The starting design is an antibody Fv that sits against loops and short strands of a CBS domain-containing protein from Eubacteriales.

Target: MEVWHLMSPGAVTVGPEESVARAARLMERHGVGALPVCDREGRVKGILTDRDVAVRCVALGESPEETAVGQIMSRHVLTIPPGADARQAAQFMAQGQVRRLPVVEDGVLQGVISLGDVARCQACHLETLRALEEICREGAPGEG

Starting design: VH: EVQLVESGGGLVQPGGSLRLSCAASGYTDSLLSMNWVRQAPGKGLEWMGWISSEVNIIIYADSVKGRFTFSLDTSKSTAYLQMNSLRAEDTAVYYCARRGLIFSFAYWGQGTLVTVSS VL: DIQMTQSPSSLSASVGDRVTITCKASQNIGNYLAWYQQKPGKAPKALIYSANLLHSGVPYRFSGSGSGTDFTLTISSLQPEDFATYYCQQVGPYTGTFGQGTKVEIK

Modelled complex:
Amino acid sequence: MEVWHLMSPGAVTVGPEESVARAARLMERHGVGALPVCDREGRVKGILTDRDVAVRCVALGESPEETAVGQIMSRHVLTIPPGADARQAAQFMAQGQVRRLPVVEDGVLQGVISLGDVARCQACHLETLRALEEICREGAPGEG
Amino acid sequence: EVQLVESGGGLVQPGGSLRLSCAASGYTDSLLSMNWVRQAPGKGLEWMGWISSEVNIIIYADSVKGRFTFSLDTSKSTAYLQMNSLRAEDTAVYYCARRGLIFSFAYWGQGTLVTVSS
Amino acid sequence: DIQMTQSPSSLSASVGDRVTITCKASQNIGNYLAWYQQKPGKAPKALIYSANLLHSGVPYRFSGSGSGTDFTLTISSLQPEDFATYYCQQVGPYTGTFGQGTKVEIK
């Protein structure tokens, strides 16, 4: 099953110029631990996680209202194309220790696929289990 | 900003060949894919197909399969459309287009006219 | 193959009118539907993606609705610059089929 069949199209994103406070409110409202950071044309510039907010803004005493997402986001973003196999998405989540991947074609965000999305595909259960094991492994990064 | 410029259109006789180019600029990454769309005079838009080097897939619409070939030169940020065995019904403005959000065609060239006539 | 059927093929309207254009897919396409505006001699301009979301810079008088097989583009109050031909399109990684178009003309 291909990624684009399982992904959430038109996913919630944030711009690099927007405040960290707004990004945190979006994470809370939508129940997500990570937001793709995109420009106005949908080009992926990075990813912001709840861990980034905690470690790179709050822990340093910076104001979330005064700090731009682009100042603290991760610029190296693990992504997957929409035509890829969903099992490959689980494998990328395991490798990157993340629960969500931006689905990107030619630099432009097409959606977001989560480990939960992949789990709906019964043929992907082994890869889903392996990804969960890697994400939960000792010392894993925060939720992606 | 993203820009697409088609070139290579002109007058050609039936049975002839022509190569169109689509030069892309304004991206920070290599050109990985392109759609081709044509529009006969006074008619609607016809999607001709798509090429992607990212997933190594080429899709041709049935109307052009076997006669037309898509290619990409990523070092020049240019897509090519090779047209062979041209027919009068291939007379159209030819556009290249790239996908934006949720596969919509957000970026279009201005088009190049191909006229197939004796 | 999926067929995309627009109606009407043309319509006449006055500035300020509410204009509605429909698009029907021959199979369920979810929300993978885009709308375009094209003026004579110009390339198409993207208006709507994912059936109901506006592209950046598109006026709020444009809206899209529907899912599955039946879709609608609405212009809430037609402006002089909105006289054009409108196309729906089935989108996806391996497709790009356009409807036949709907020409909106000045009454």

Every structure and binding outcome here comes from computation, and none has been measured. Numbering is sequential along each chain.

Heavy-chain Leu32, Ser33 and Arg98 converge on target Asp106, while Arg99 pairs with target Glu105. In CDR-H3, the backbone of Gly100, Ile102 and Phe103 hydrogen-bonds to target Gln110. Light-chain Tyr32 and Pro93 rest against target Trp4.

Would heavy-chain D29S with light-chain P93F disrupt binding? Yes, predicted binding falls sharply. Asp29 has no lasting contact with the target, whereas Pro93 in CDR-L3 lies against target Trp4. Phenylalanine may crowd that spot or loosen the loop, but the variant cannot be placed reliably and the edits are not separated. The start remains the working design.

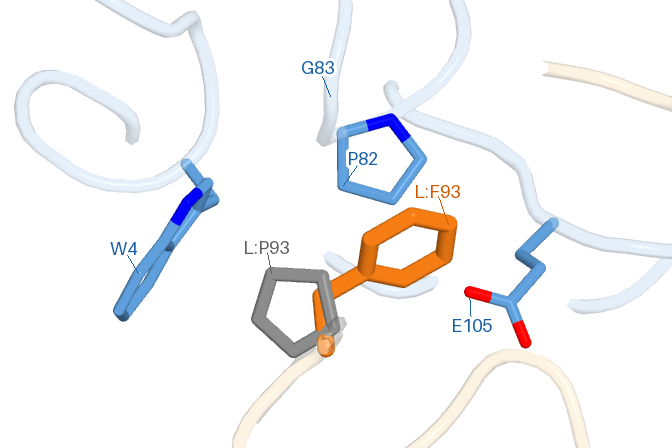
Light-chain P93F is overlaid on the earlier pose, with the old side chain gray, the new one orange, and target Trp4, Pro82, Gly83 and Glu105 blue. The close-ups each come from a single predicted structure, whose polar contacts are dashed; a bond that most other predictions lack is treated as absent in the text.

Does heavy-chain E54D weaken or strengthen the grip? It weakens the modelled grip and is dropped. Glu54 in CDR-H2 grazes target Val104, Glu105 and Asp106. Aspartate, one carbon shorter, keeps no steady contact, so reach may matter here. A new contact between light-chain Tyr32 and target Pro9 does not compensate.

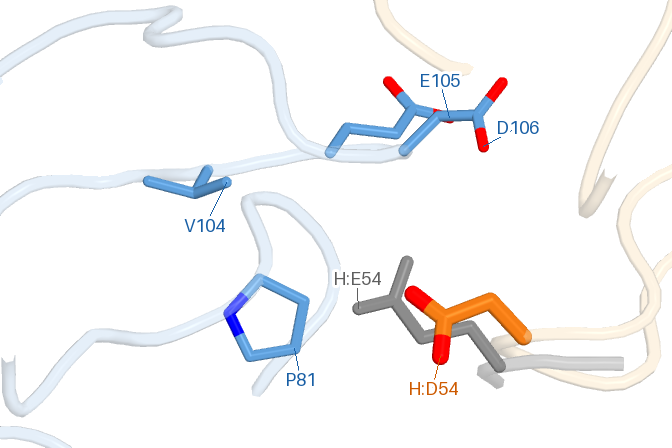
Heavy-chain E54D is shown with target Pro81, Val104, Glu105 and Asp106.

What do heavy-chain V55Y and F103H do to binding? They greatly weaken it in the prediction, leaving no dependable pose, and neither is kept. Val55 originally touches target Pro81, and Phe103 nestles against target Met7, Pro82 and Gln110. Tyrosine may be too bulky for the first site, or histidine too polar for the largely hydrophobic second.

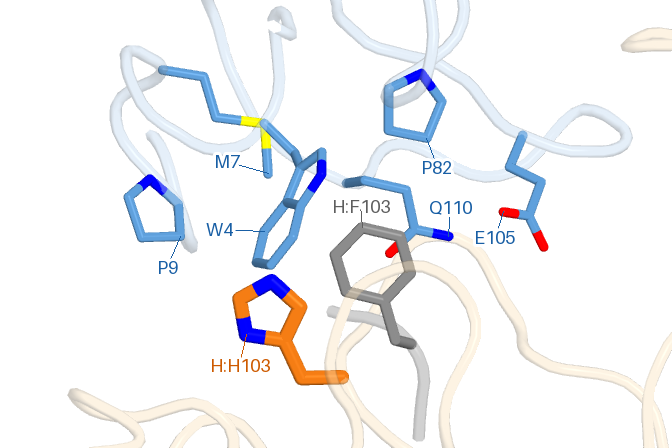
Heavy-chain F103H is overlaid on the earlier pose near target Met7, Pro9, Pro82 and Gln110.

If heavy-chain G26L and light-chain P93K go in, does binding go down? Yes, computed binding drops steeply, and both are discarded. Gly26 has no steady partner, although glycine can permit turns that leucine resists. Lysine replaces the rigid ring against target Trp4 with a flexible, charged chain. Either could explain why no convincing pose emerges.

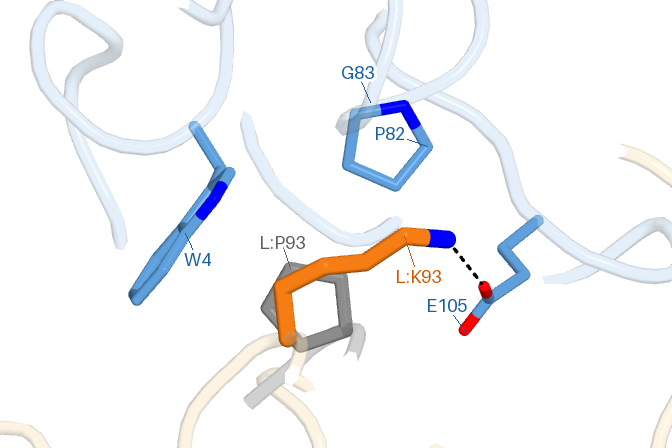
Light-chain P93K is shown with target Trp4, Pro82, Gly83 and Glu105.

Is heavy-chain L32I a good or bad idea for binding? A bad one by prediction: binding falls a long way, so leucine stays. Leu32 in CDR-H1 leans on target Asp106 and hydrogen-bonds to it through the backbone. Isoleucine branches closer to the backbone and might disturb that geometry, though its own contacts cannot be trusted.

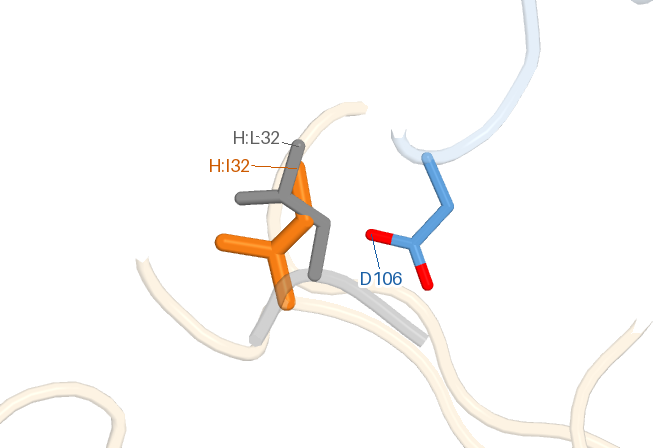
Heavy-chain L32I is overlaid on the earlier pose beside target Asp106.

Would heavy-chain S33H disrupt binding? Yes, it is expected to do so severely, and is set aside. The small Ser33 hydrogen-bonds to target Asp106, while the variant finds no secure placement. Histidine can also donate a hydrogen bond, but its ring probably does not fit where several residues gather around one carboxylate.

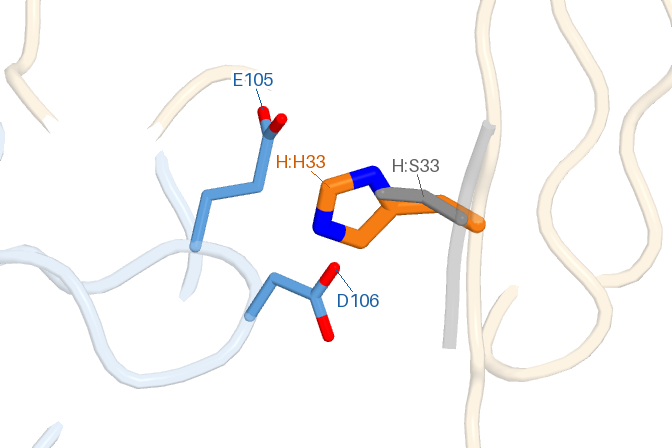
Heavy-chain S33H is overlaid on the earlier pose beside target Glu105 and Asp106.

Does heavy-chain G100S loosen or tighten the grip? It loosens the predicted grip greatly, so glycine is retained. The Gly100 backbone hydrogen-bonds to target Gln110, and with serine the pose becomes uncertain. The loop may need a conformation, or a close approach, that leaves no room for a side chain.

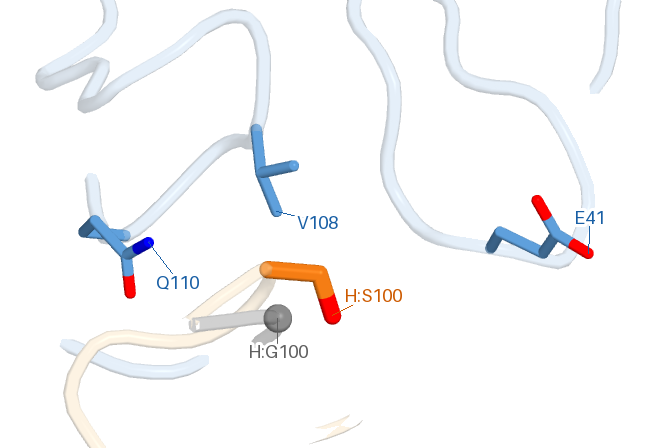
Heavy-chain G100S is overlaid on the earlier pose near target Glu41, Val108 and Gln110.

What do heavy-chain G26Y and L101N do to binding? Modelled binding becomes much weaker, with no reliable pose, and the pair is dropped. Leu101 originally brushes target Gly42, Val108, Leu109 and Gln110. Asparagine may suit that partly hydrophobic surface poorly, or replacing the noncontacting Gly26 may strain CDR-H1.

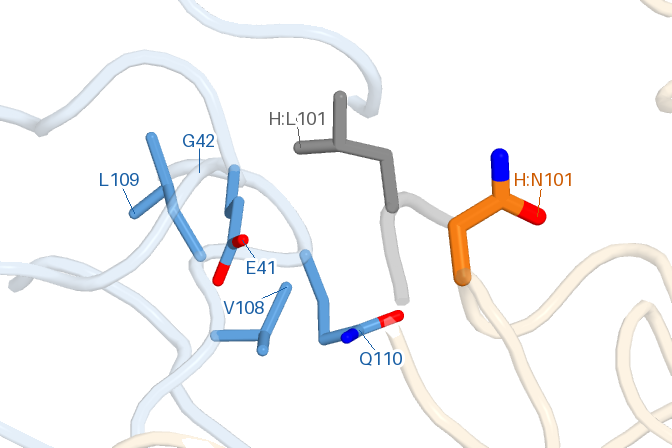
Heavy-chain L101N is shown with target Glu41, Gly42, Val108, Leu109 and Gln110.

With heavy-chain L101Y and light-chain P93I, does binding go down? Yes, predicted binding plunges, and the working design stands. Tyrosine adds bulk where leucine only skims the target, and isoleucine removes the proline against target Trp4. The new contacts are unresolved. All three Pro93 replacements fare badly, which suggests the ring matters, but each comes with another edit.

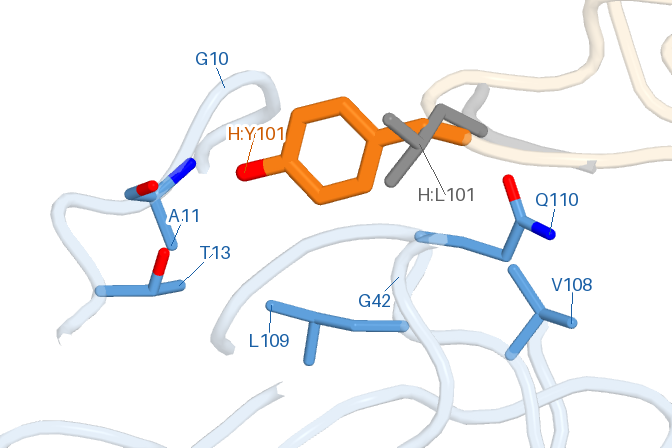
Heavy-chain L101Y is shown with target residues including Gly10, Gly42, Val108 and Gln110.

Are heavy-chain I57K and light-chain G92N a good or bad idea? A good one: predicted affinity rises, and both enter the working design. Neither old residue has a steady contact. Asn92 now lies against target Trp4, and Lys57 just reaches the oppositely charged target Glu2. Elsewhere, heavy-chain Leu101 gains contact with target Glu41, and light-chain Tyr32 and Pro93 with target Pro9 and Pro82, respectively. The fit seems closer, though neither edit can take sole credit.

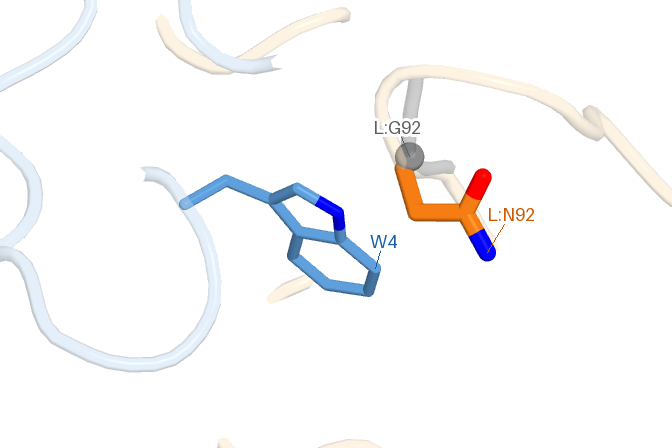
Light-chain G92N is shown beside target Trp4.

Would heavy-chain I102Q disrupt binding? No, it enhances computed binding and is carried forward. Ile102 presses against target Pro9 and Gln110. Glutamine preserves the backbone hydrogen bond to Gln110 and uses its side chain to bond to the backbone of both target residues. Satisfying those polar groups probably outweighs the lost packing, including that of light-chain Tyr32 on target Pro9.

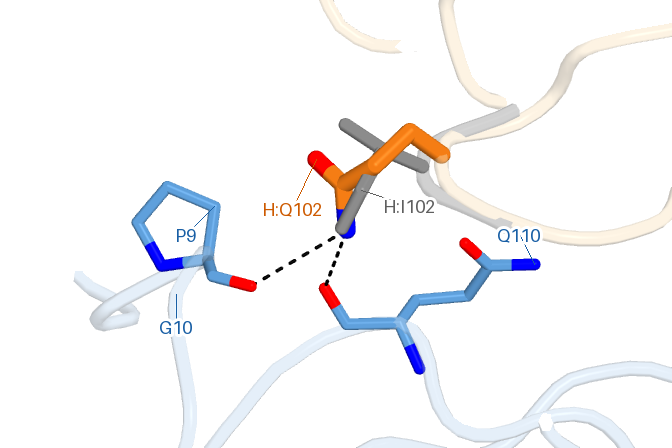
Heavy-chain I102Q is shown with target Pro9, Gly10 and Gln110.

Does heavy-chain Q102L weaken or strengthen the grip? It weakens the predicted grip, so glutamine stays. Leucine touches target Pro9 and keeps the backbone bond to target Gln110, but cannot make the amide's hydrogen bonds. That is the likely cost, and new contacts from heavy-chain Val55 and light-chain Tyr94 to target Gly83 do not repay it.

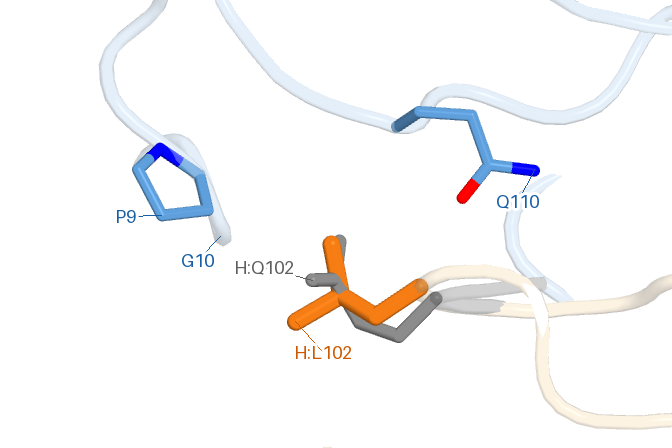
Heavy-chain Q102L is shown with target Pro9, Gly10 and Gln110.

What does heavy-chain K57R do to binding? Nothing notable: modelled binding holds steady, and lysine remains. In the working design, Lys57 now forms a salt bridge with target Glu2. Arginine keeps the charge but only grazes that residue, while heavy-chain Leu32 regains packing against target Asp106. The exact bridge therefore seems dispensable.

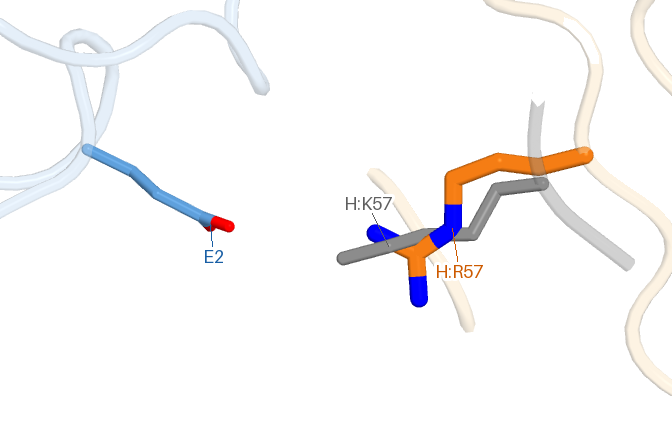
Heavy-chain K57R is shown beside target Glu2.

If heavy-chain L101K is introduced, does binding go down? No, it is predicted to stay about level, and the edit is not adopted. Leu101 rests on target Glu41 and Gly42. Lysine still lies along Glu41 and adds a hydrogen bond to the backbone of target Arg40, but heavy-chain Tyr107 loses its bond to Glu41. Gain and loss may cancel.

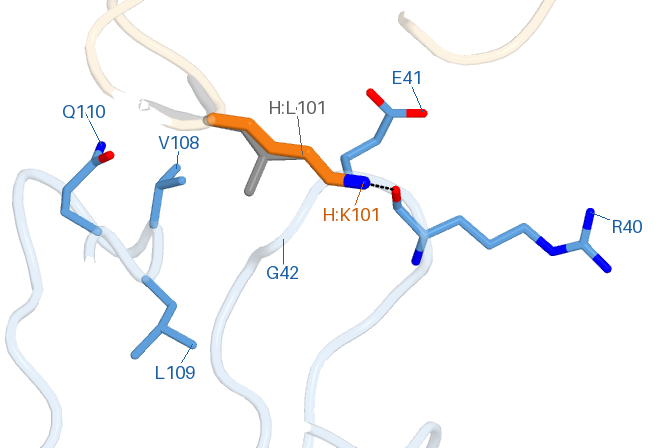
Heavy-chain L101K is shown with target residues including Arg40, Glu41, Gly42 and Val108.

Are heavy-chain T28S and Q102I a good or bad idea? A bad one: computed binding drops, and neither is kept. Position 28 has no steady contact before or after. Isoleucine again trades side-chain hydrogen bonds for packing on target Pro9 and Gln110. Since this reverses the favorable I102Q step, it is the likelier cause, despite added contacts from heavy-chain Tyr27 to target Arg43 and heavy-chain Leu32 to target Asp106.

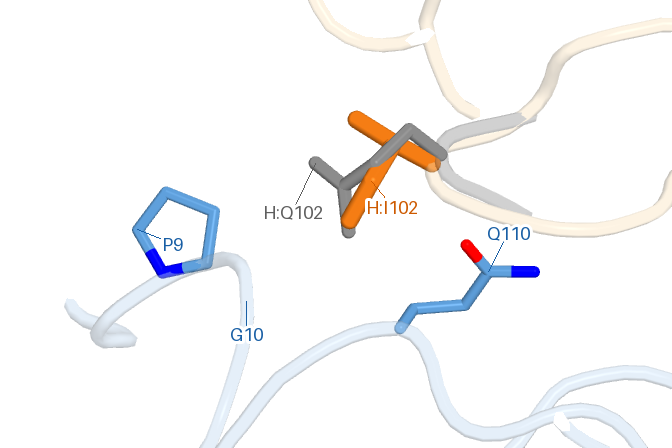
Heavy-chain Q102I is shown with target Pro9, Gly10 and Gln110.

Would light-chain Y94S disrupt binding? No, predicted binding improves, and serine joins the working design. Tyr94 both touches and hydrogen-bonds to target Glu2, whereas serine merely brushes target Glu2 and Trp4. Heavy-chain Val55 gains contact with target Gly83. A smaller residue may let the binder settle better, but the local contacts do not explain the gain.

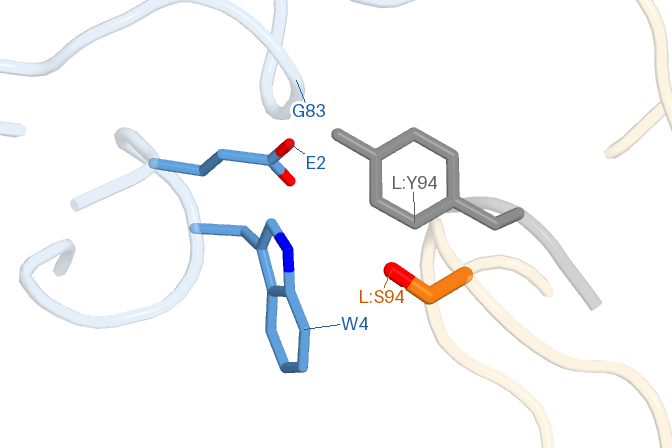
Light-chain Y94S is shown with target Glu2, Trp4 and Gly83.

Does heavy-chain V55G loosen or tighten the grip? It loosens the modelled grip, so valine stays. Val55 covers target Pro81 and Gly83, and glycine holds neither. Neighboring heavy-chain Glu54 also loses contact with Pro81 and no longer sits close to the like-charged target Asp106. The lost packing apparently outweighs any relief from repulsion.

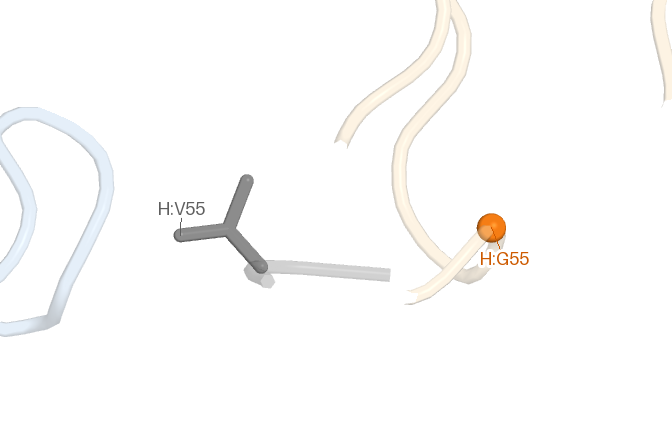
Heavy-chain V55G is shown with the old binder overlaid on the new pose and no target residue near enough to draw.

The best design overall carries heavy-chain I57K and I102Q with light-chain G92N and Y94S, and is predicted to bind far better than the start, with a confidently modelled interface.

Final design: VH: EVQLVESGGGLVQPGGSLRLSCAASGYTDSLLSMNWVRQAPGKGLEWMGWISSEVNKIIYADSVKGRFTFSLDTSKSTAYLQMNSLRAEDTAVYYCARRGLQFSFAYWGQGTLVTVSS VL: DIQMTQSPSSLSASVGDRVTITCKASQNIGNYLAWYQQKPGKAPKALIYSANLLHSGVPYRFSGSGSGTDFTLTISSLQPEDFATYYCQQVNPSTGTFGQGTKVEIK

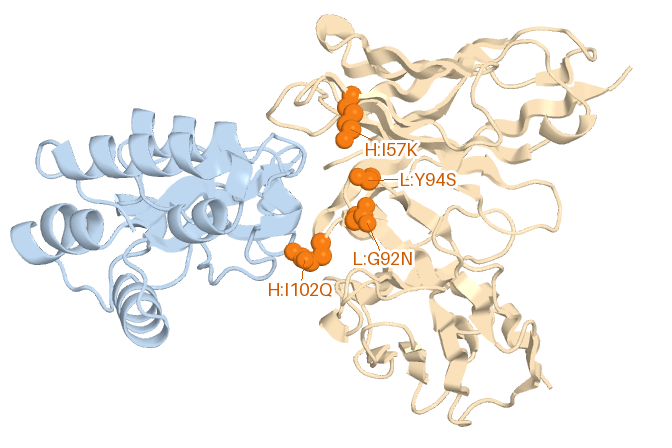
The whole final complex is shown with the target pale blue, the binder pale orange and the changed side chains as orange spheres.

The predictions favor a binder that meets the target's acidic Glu105 and Asp106 with heavy-chain Arg99, Arg98 and a small hydrogen-bonding Ser33, with leucine retained at 32. CDR-H3 should present its backbone to target Gln110, keeping glycine at 100, glutamine at 102 to bond with the target backbone, and probably phenylalanine at 103 against target Met7 and Pro82. In CDR-H2, a compact hydrophobic Val55 and the reach of Glu54 suit the surface around target Pro81.

Light-chain Tyr32, Asn92 and Pro93 cover target Trp4, and serine is preferred to tyrosine at 94. Heavy-chain 57 accepts lysine or arginine, and 101 leucine or lysine. The predictions argue against added bulk at heavy-chain 33 or 100, shorter side chains at 54 or 55, leucine or isoleucine at 102 and, less certainly, replacing heavy-chain Gly26 or light-chain Pro93.